Researcher: The target is a hemerythrin domain-containing protein from Flavobacterium, and the design is a 72-residue minibinder.

Target sequence: MSESLPIKRAKELQSITVHHHNGLLLSRKIRIGFNKKIEPKRIKKYVDWYYENQIVPHLQLEEELLFPILGNQNELIKRALTDHRRLRRLFKKSEQIEKTLVQIEEEIESHIRFEEHTLYAEIQKFASVEQLTEIEEAHSKMAFIENEEDQFWN

Starting binder: MNKELIKELKRLERQVGADDKKIIAILKELVKEMEAEGGDPEVVEQYKELLKDNLIPAQIIAFDFLGYLEEQ

What is the site like?

Modeller: It spans helical surfaces that mix histidines, charged residues and hydrophobic side chains, along with a loop near the target's N-terminus. All structures and binding changes here are computed predictions, unconfirmed by measurement.

Researcher: What does the substitution I60→M do in the binder's fourth helix?

Modeller: The methionine variant is predicted to bind more tightly, and it becomes the parent sequence, on which further substitutions are made. Isoleucine rests against target T17 and H21. Methionine keeps both and reaches target E116, probably because its chain is longer and more flexible.

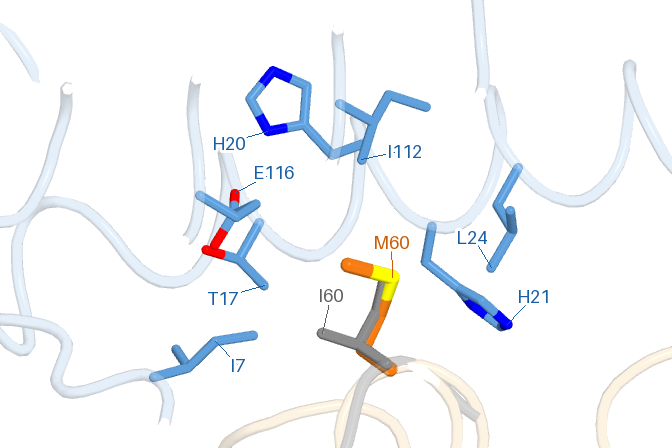
Binder I60→M, with the old side chain gray, the new one orange, and target residues including T17, H21 and E116 blue. Each close-up shows one of several predicted models, with close polar atoms joined by dashes; the discussion ignores those that don't recur across predictions.

Researcher: And V16→M, in the loop after the binder's first helix?

Modeller: That variant is predicted to bind more weakly, so valine stays. Valine nestles against target K29, I32 and W153, whereas methionine trades W153 for target L25 and R28. A compact side chain may fit better beside the tryptophan.

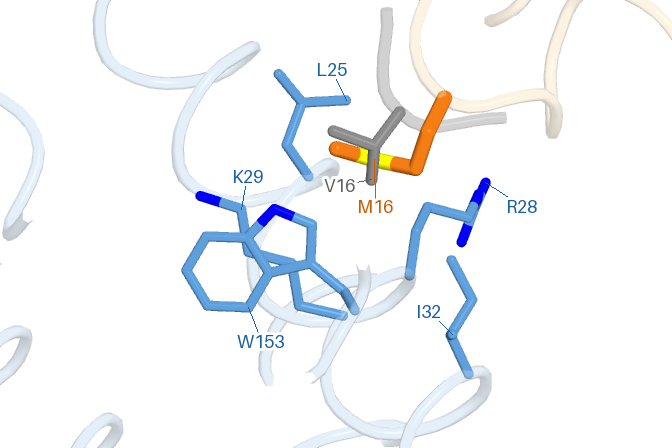
Binder V16→M with target L25, R28, K29, I32 and W153.

Researcher: What about Q59→H in the fourth helix?

Modeller: Predicted binding is about the same, and the parent sequence keeps glutamine. Both side chains hydrogen-bond to target H21. Histidine also meets target L24 and L25 without evident benefit, suggesting that the shared bond matters more.

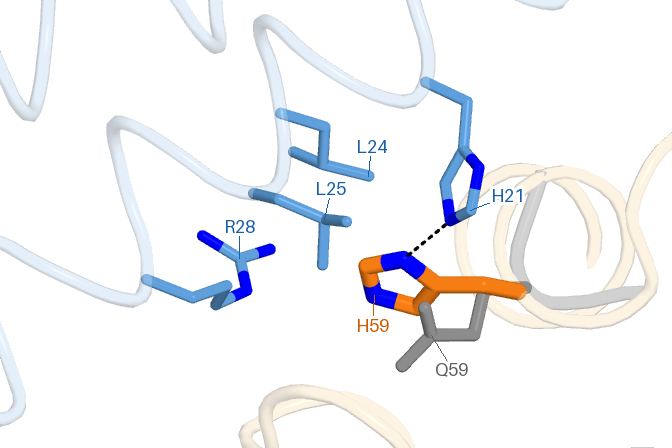
Binder Q59→H with target H21, L24 and L25.

Researcher: How does M60→G fare?

Modeller: It is predicted to bind far more weakly. Glycine has no side chain to cover target T17, H21 and E116, and it tends to loosen helices. Either could matter, but the variant has no reliably modelled placement.

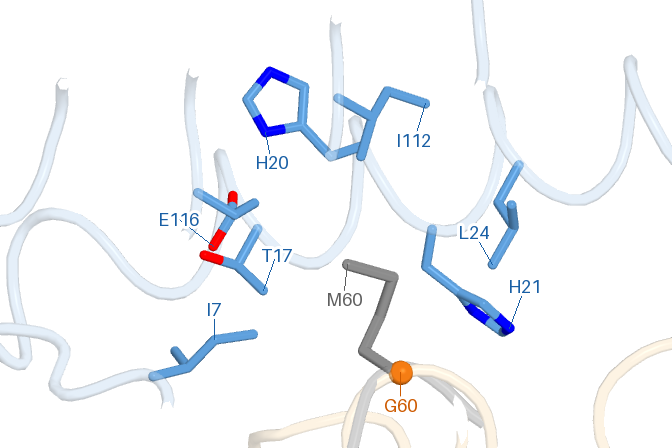
Binder M60→G, overlaid on the parent's pose, with target T17, H21 and E116.

Researcher: What happens with D53→N and L55→A, in the loop before the fourth helix?

Modeller: With both, the binder is predicted to bind more tightly, and the pair is carried forward. Binder position 53 makes no lasting target contact either way, and alanine touches target Q14 as leucine does. The contacts do not explain the gain, and neither substitution can be credited alone.

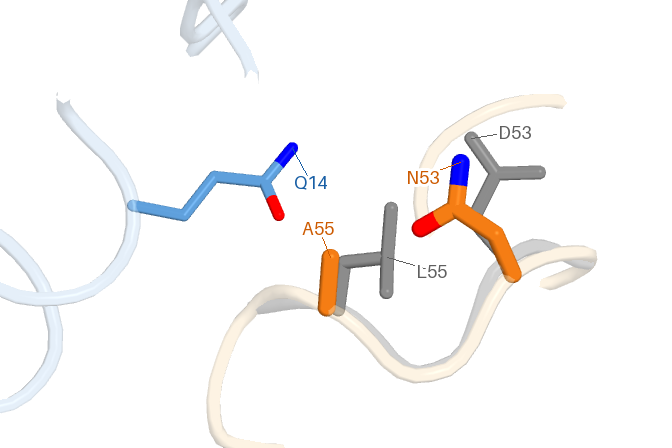
Binder D53→N and L55→A with target Q14.

Researcher: And R14→E in the first helix, with D64→Y in the fourth?

Modeller: This variant is predicted to bind far more weakly. Glutamate removes a positive charge from beside target R31, which looks helpful in principle. However, binder D64 lies against target P6 and I7 and hydrogen-bonds to target H117, and tyrosine exchanges all that for target E116. The bulky ring may fit poorly, though the two effects are not separated.

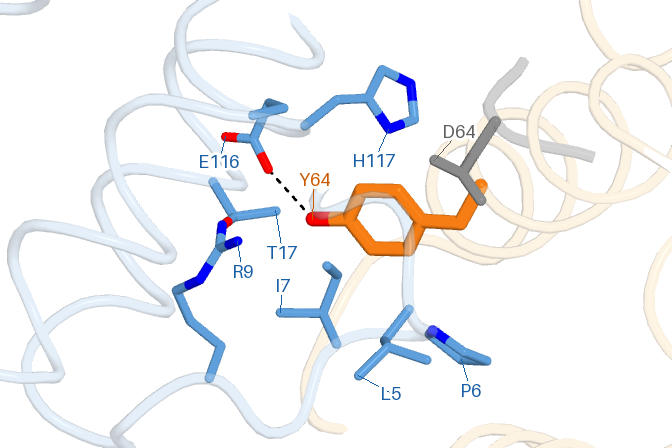
Binder D64→Y with target P6, I7, E116 and H117.

Researcher: What of L50→I in the third helix, with I56→V in the following loop?

Modeller: The resulting binder is predicted to bind much more weakly. Binder position 50 still meets target I7, but the shorter valine only grazes target T17, where isoleucine sits snugly. Lost packing may contribute, as may the lower helix preference of isoleucine at 50.

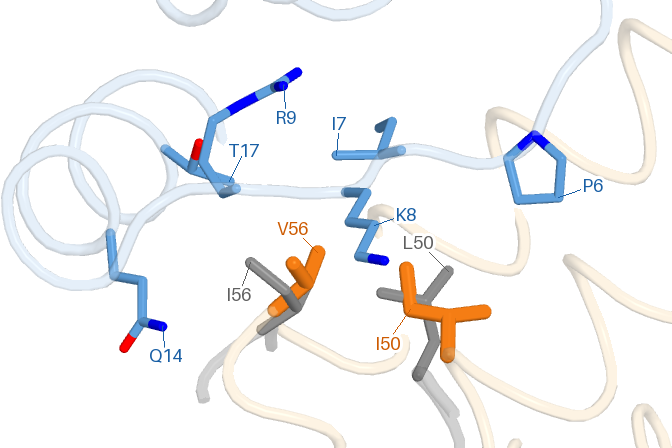
Binder L50→I and I56→V with target I7, Q14 and T17.

Researcher: How about A55→G with F63→T, the latter in the fourth helix?

Modeller: That combination is predicted to bind far more weakly. The ring of binder F63 spans target L24, E109 and R113, while threonine only brushes R113. Glycine also gives up most of the contact with target Q14. Losing the broad aromatic surface is a plausible cause, but a floppier loop could add to it.

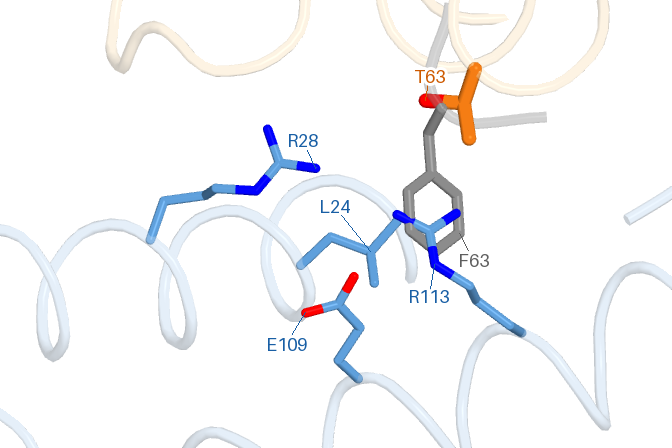
Binder F63→T with target L24, E109 and R113.

Researcher: And L50→I paired with D64→V?

Modeller: It is predicted to bind far more weakly too. Binder position 50 keeps target I7. Valine stays against target P6 and I7 but cannot form aspartate's hydrogen bond to target H117, and binder V16 loses target W153. Since both variants containing L50→I suffer, the loss cannot be pinned on D64→V alone.

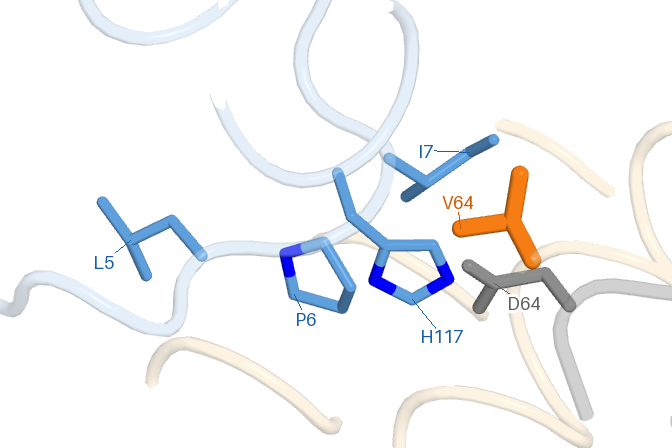
Binder D64→V with target P6, I7 and H117.

Researcher: What does Q46→I do in the third helix?

Modeller: It leaves predicted binding essentially unchanged, so glutamine remains. Either residue leans on target P6, suggesting that this contact gains little from a more hydrophobic side chain.

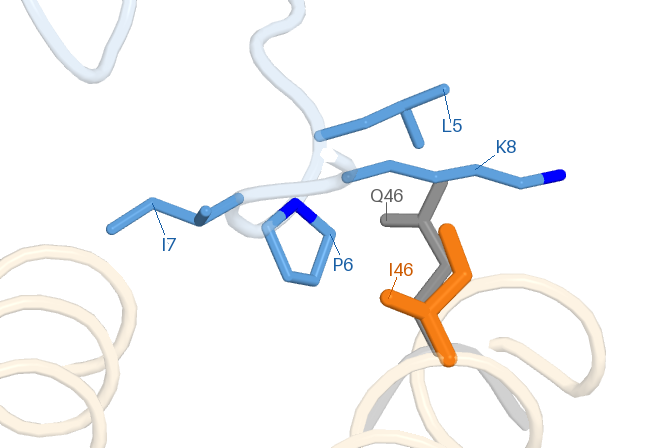
Binder Q46→I with target L5, P6 and I7.

Researcher: And A55→I?

Modeller: With isoleucine, the design is predicted to bind more weakly, and alanine is retained. Both touch target Q14, so the contacts offer no explanation. A bulky, branched residue may suit this binder loop less well.

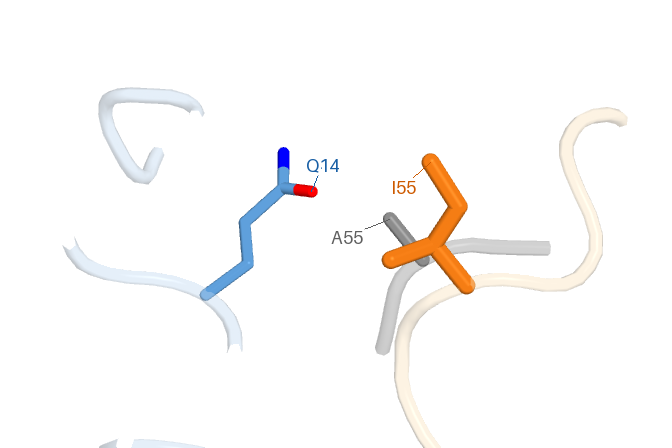
Binder A55→I with target Q14.

Researcher: What about G67→V and E71→I, toward the end of the fourth helix?

Modeller: This variant is predicted to bind more tightly and becomes the parent sequence. Glycine hardly reaches target R113, whereas valine settles against target L5, R113 and H117. Isoleucine gives up glutamate's hydrogen bond to target S4 and only skims target E3, L5 and R113. Nearby, binder F63 gains target H117, while binder D64 loses it and hydrogen-bonds to the backbone of target I7. Valine plausibly fills a gap, though its share of the gain is not isolated.

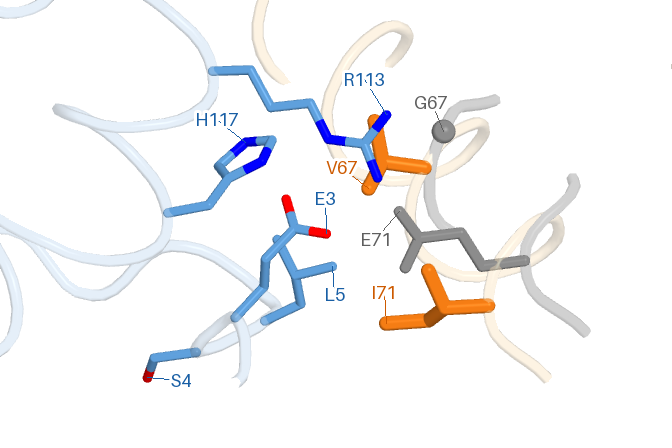
Binder G67→V and E71→I with target E3, S4, L5, R113 and H117.

Researcher: How do F63→H and E70→D, in that same helix, turn out?

Modeller: Together they give a binder predicted to bind far more weakly. Histidine keeps none of phenylalanine's contacts with target L24, E109, R113 and H117, aspartate loses glutamate's salt bridge to target R113, and the binder shifts position. A more polar ring and a shorter acid may both fail to hold this patch.

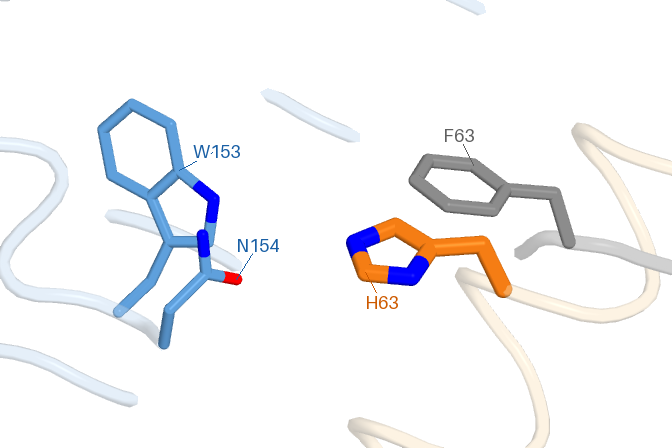
Binder F63→H, with the parent overlaid on the new pose, beside target W153 and N154.

Researcher: And Y47→I in the third helix, with F63→N?

Modeller: That variant is predicted to bind much more weakly. Isoleucine loses tyrosine's contact with target P6. Asparagine hydrogen-bonds to target R113 and H117, but these bonds apparently cannot make up for removing both aromatic rings.

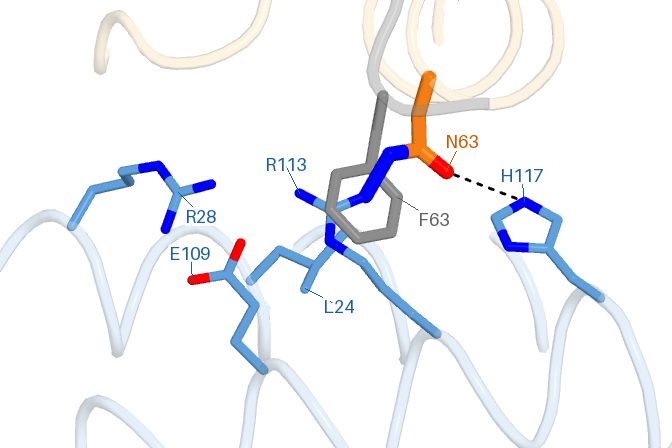
Binder F63→N with target L24, E109, R113 and H117.

Researcher: What comes of E13→Q in the first helix, with Y47→F?

Modeller: It is predicted to bind far more weakly. Neutral glutamine loses the salt bridge to target R28, and the ring at binder position 47 moves from target P6 to I7. The missing charge pair is a reasonable suspect, although removing tyrosine's hydroxyl may also count.

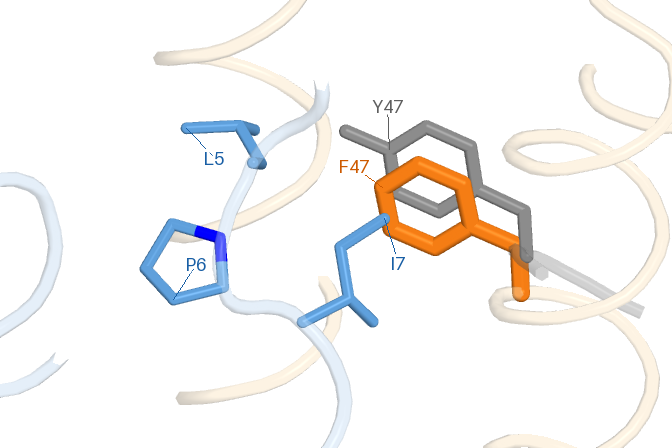
Binder Y47→F with target L5, P6 and I7.

Researcher: What about Q59→D?

Modeller: With aspartate, the binder is predicted to bind far more weakly. Its placement is too uncertain to read contacts from. Glutamine and histidine both hydrogen-bond to target H21, so aspartate may be too short, or its charge poorly tolerated.

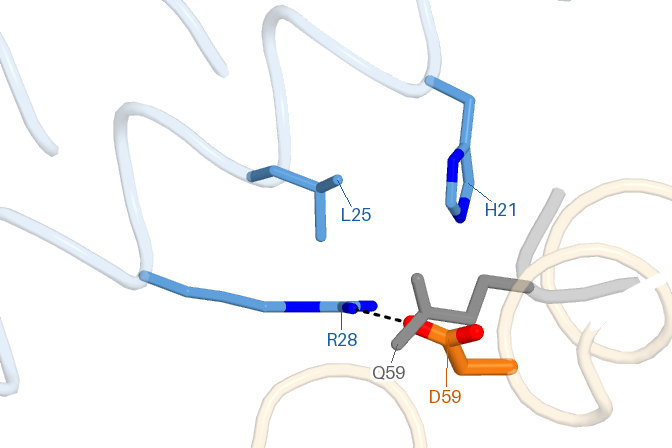
Binder Q59→D with target H21, L25 and R28.

Researcher: And V16→Q?

Modeller: This one is predicted to bind far more weakly, with no dependable pose. In the parent sequence, valine sits among target R28, K29, I32 and W153. Taken with the methionine variant, this suggests that extra length is unwelcome and added polarity more so.

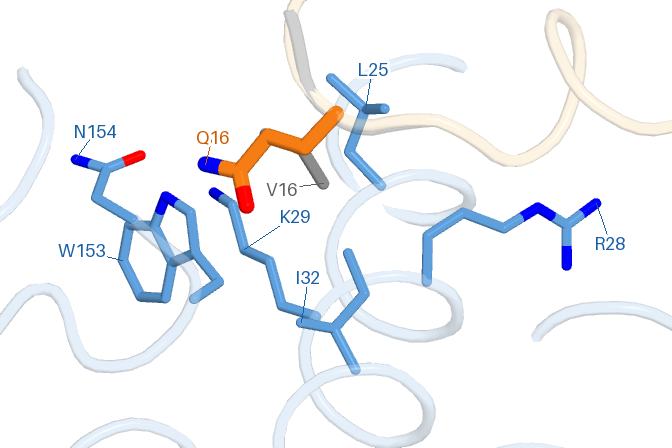
Binder V16→Q, overlaid on the parent's pose, with target R28, K29, I32 and W153.

Researcher: How does Y47→F fare with P57→E, just before the fourth helix?

Modeller: The pair is predicted to bind much more weakly. Phenylalanine keeps target P6, but glutamate leaves proline's place against target V18 and H21 for target L25 and a salt bridge with target R28. The binder moves on the target. Proline's rigid ring may shape the loop, though its effect is not separated from that of Y47→F.

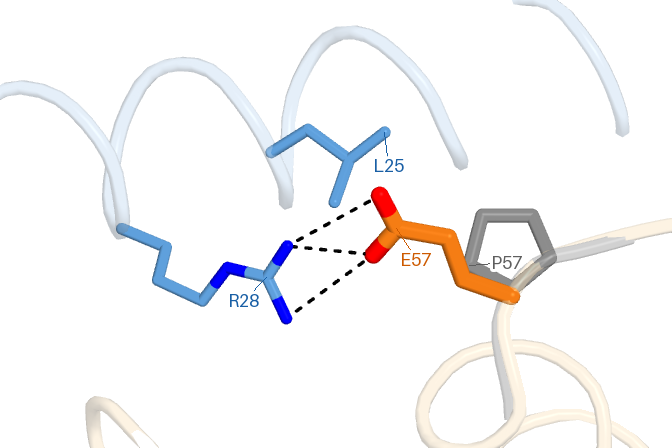
Binder P57→E, with the parent overlaid on the new pose, beside target L25 and R28.

Researcher: And I71→K?

Modeller: The lysine variant is predicted to bind more weakly, so isoleucine stays. Of the light contacts with target E3, L5 and R113, only E3 remains, and binder F63 loses target L24 and E109. A positive charge near target R113 might unsettle the helix's seating.

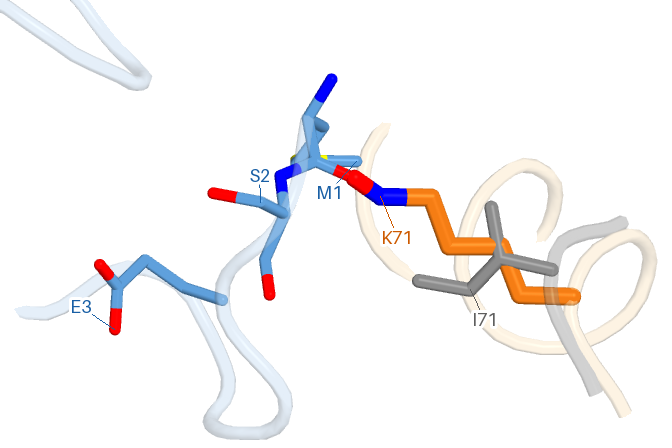
Binder I71→K, with the parent overlaid on the new pose, beside target M1, S2 and E3.

Researcher: Which design is best overall?

Modeller: The one carrying D53→N, L55→A, I60→M, G67→V and E71→I, which is predicted to bind far more tightly than the starting binder.

Final sequence: MNKELIKELKRLERQVGADDKKIIAILKELVKEMEAEGGDPEVVEQYKELLKNNAIPAQMIAFDFLVYLEIQ

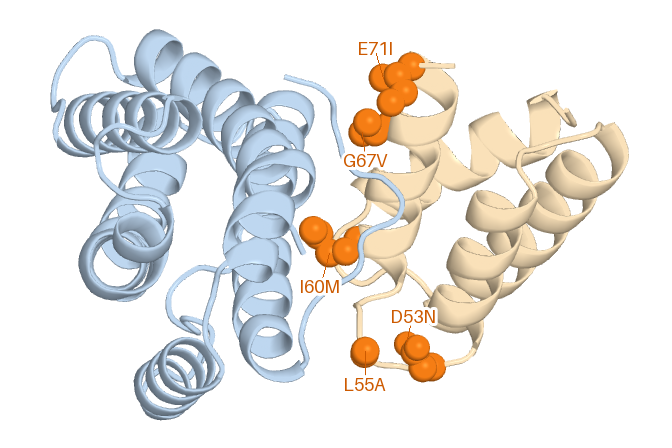
The final complex, with the target pale blue, the binder pale orange, and side chains that differ from the start as orange spheres.

Researcher: What does this target want from a binder?

Modeller: The predictions favor an interface centered on the binder's fourth helix. Single substitutions support a long hydrophobic methionine at binder position 60, and glutamine or histidine at 59 to hydrogen-bond with target H21. In the binder's loops, they support compact valine at 16 and small alanine at 55.

Paired substitutions give less certain guidance. On the binder, they favor aromatic F63 and Y47, hydrophobic V67, and I56 and P57 against the target helix carrying T17 and H21. They also favor keeping the binder's acids: E13 for target R28, E70 for target R113, and D64 beside the target's N-terminal loop.

Binder position 46 accepts either glutamine or isoleucine. The predictions argue against glycine at 60, aspartate at 59, longer or polar residues at 16, isoleucine at 55 and lysine at 71, and, more tentatively, against smaller polar replacements for F63.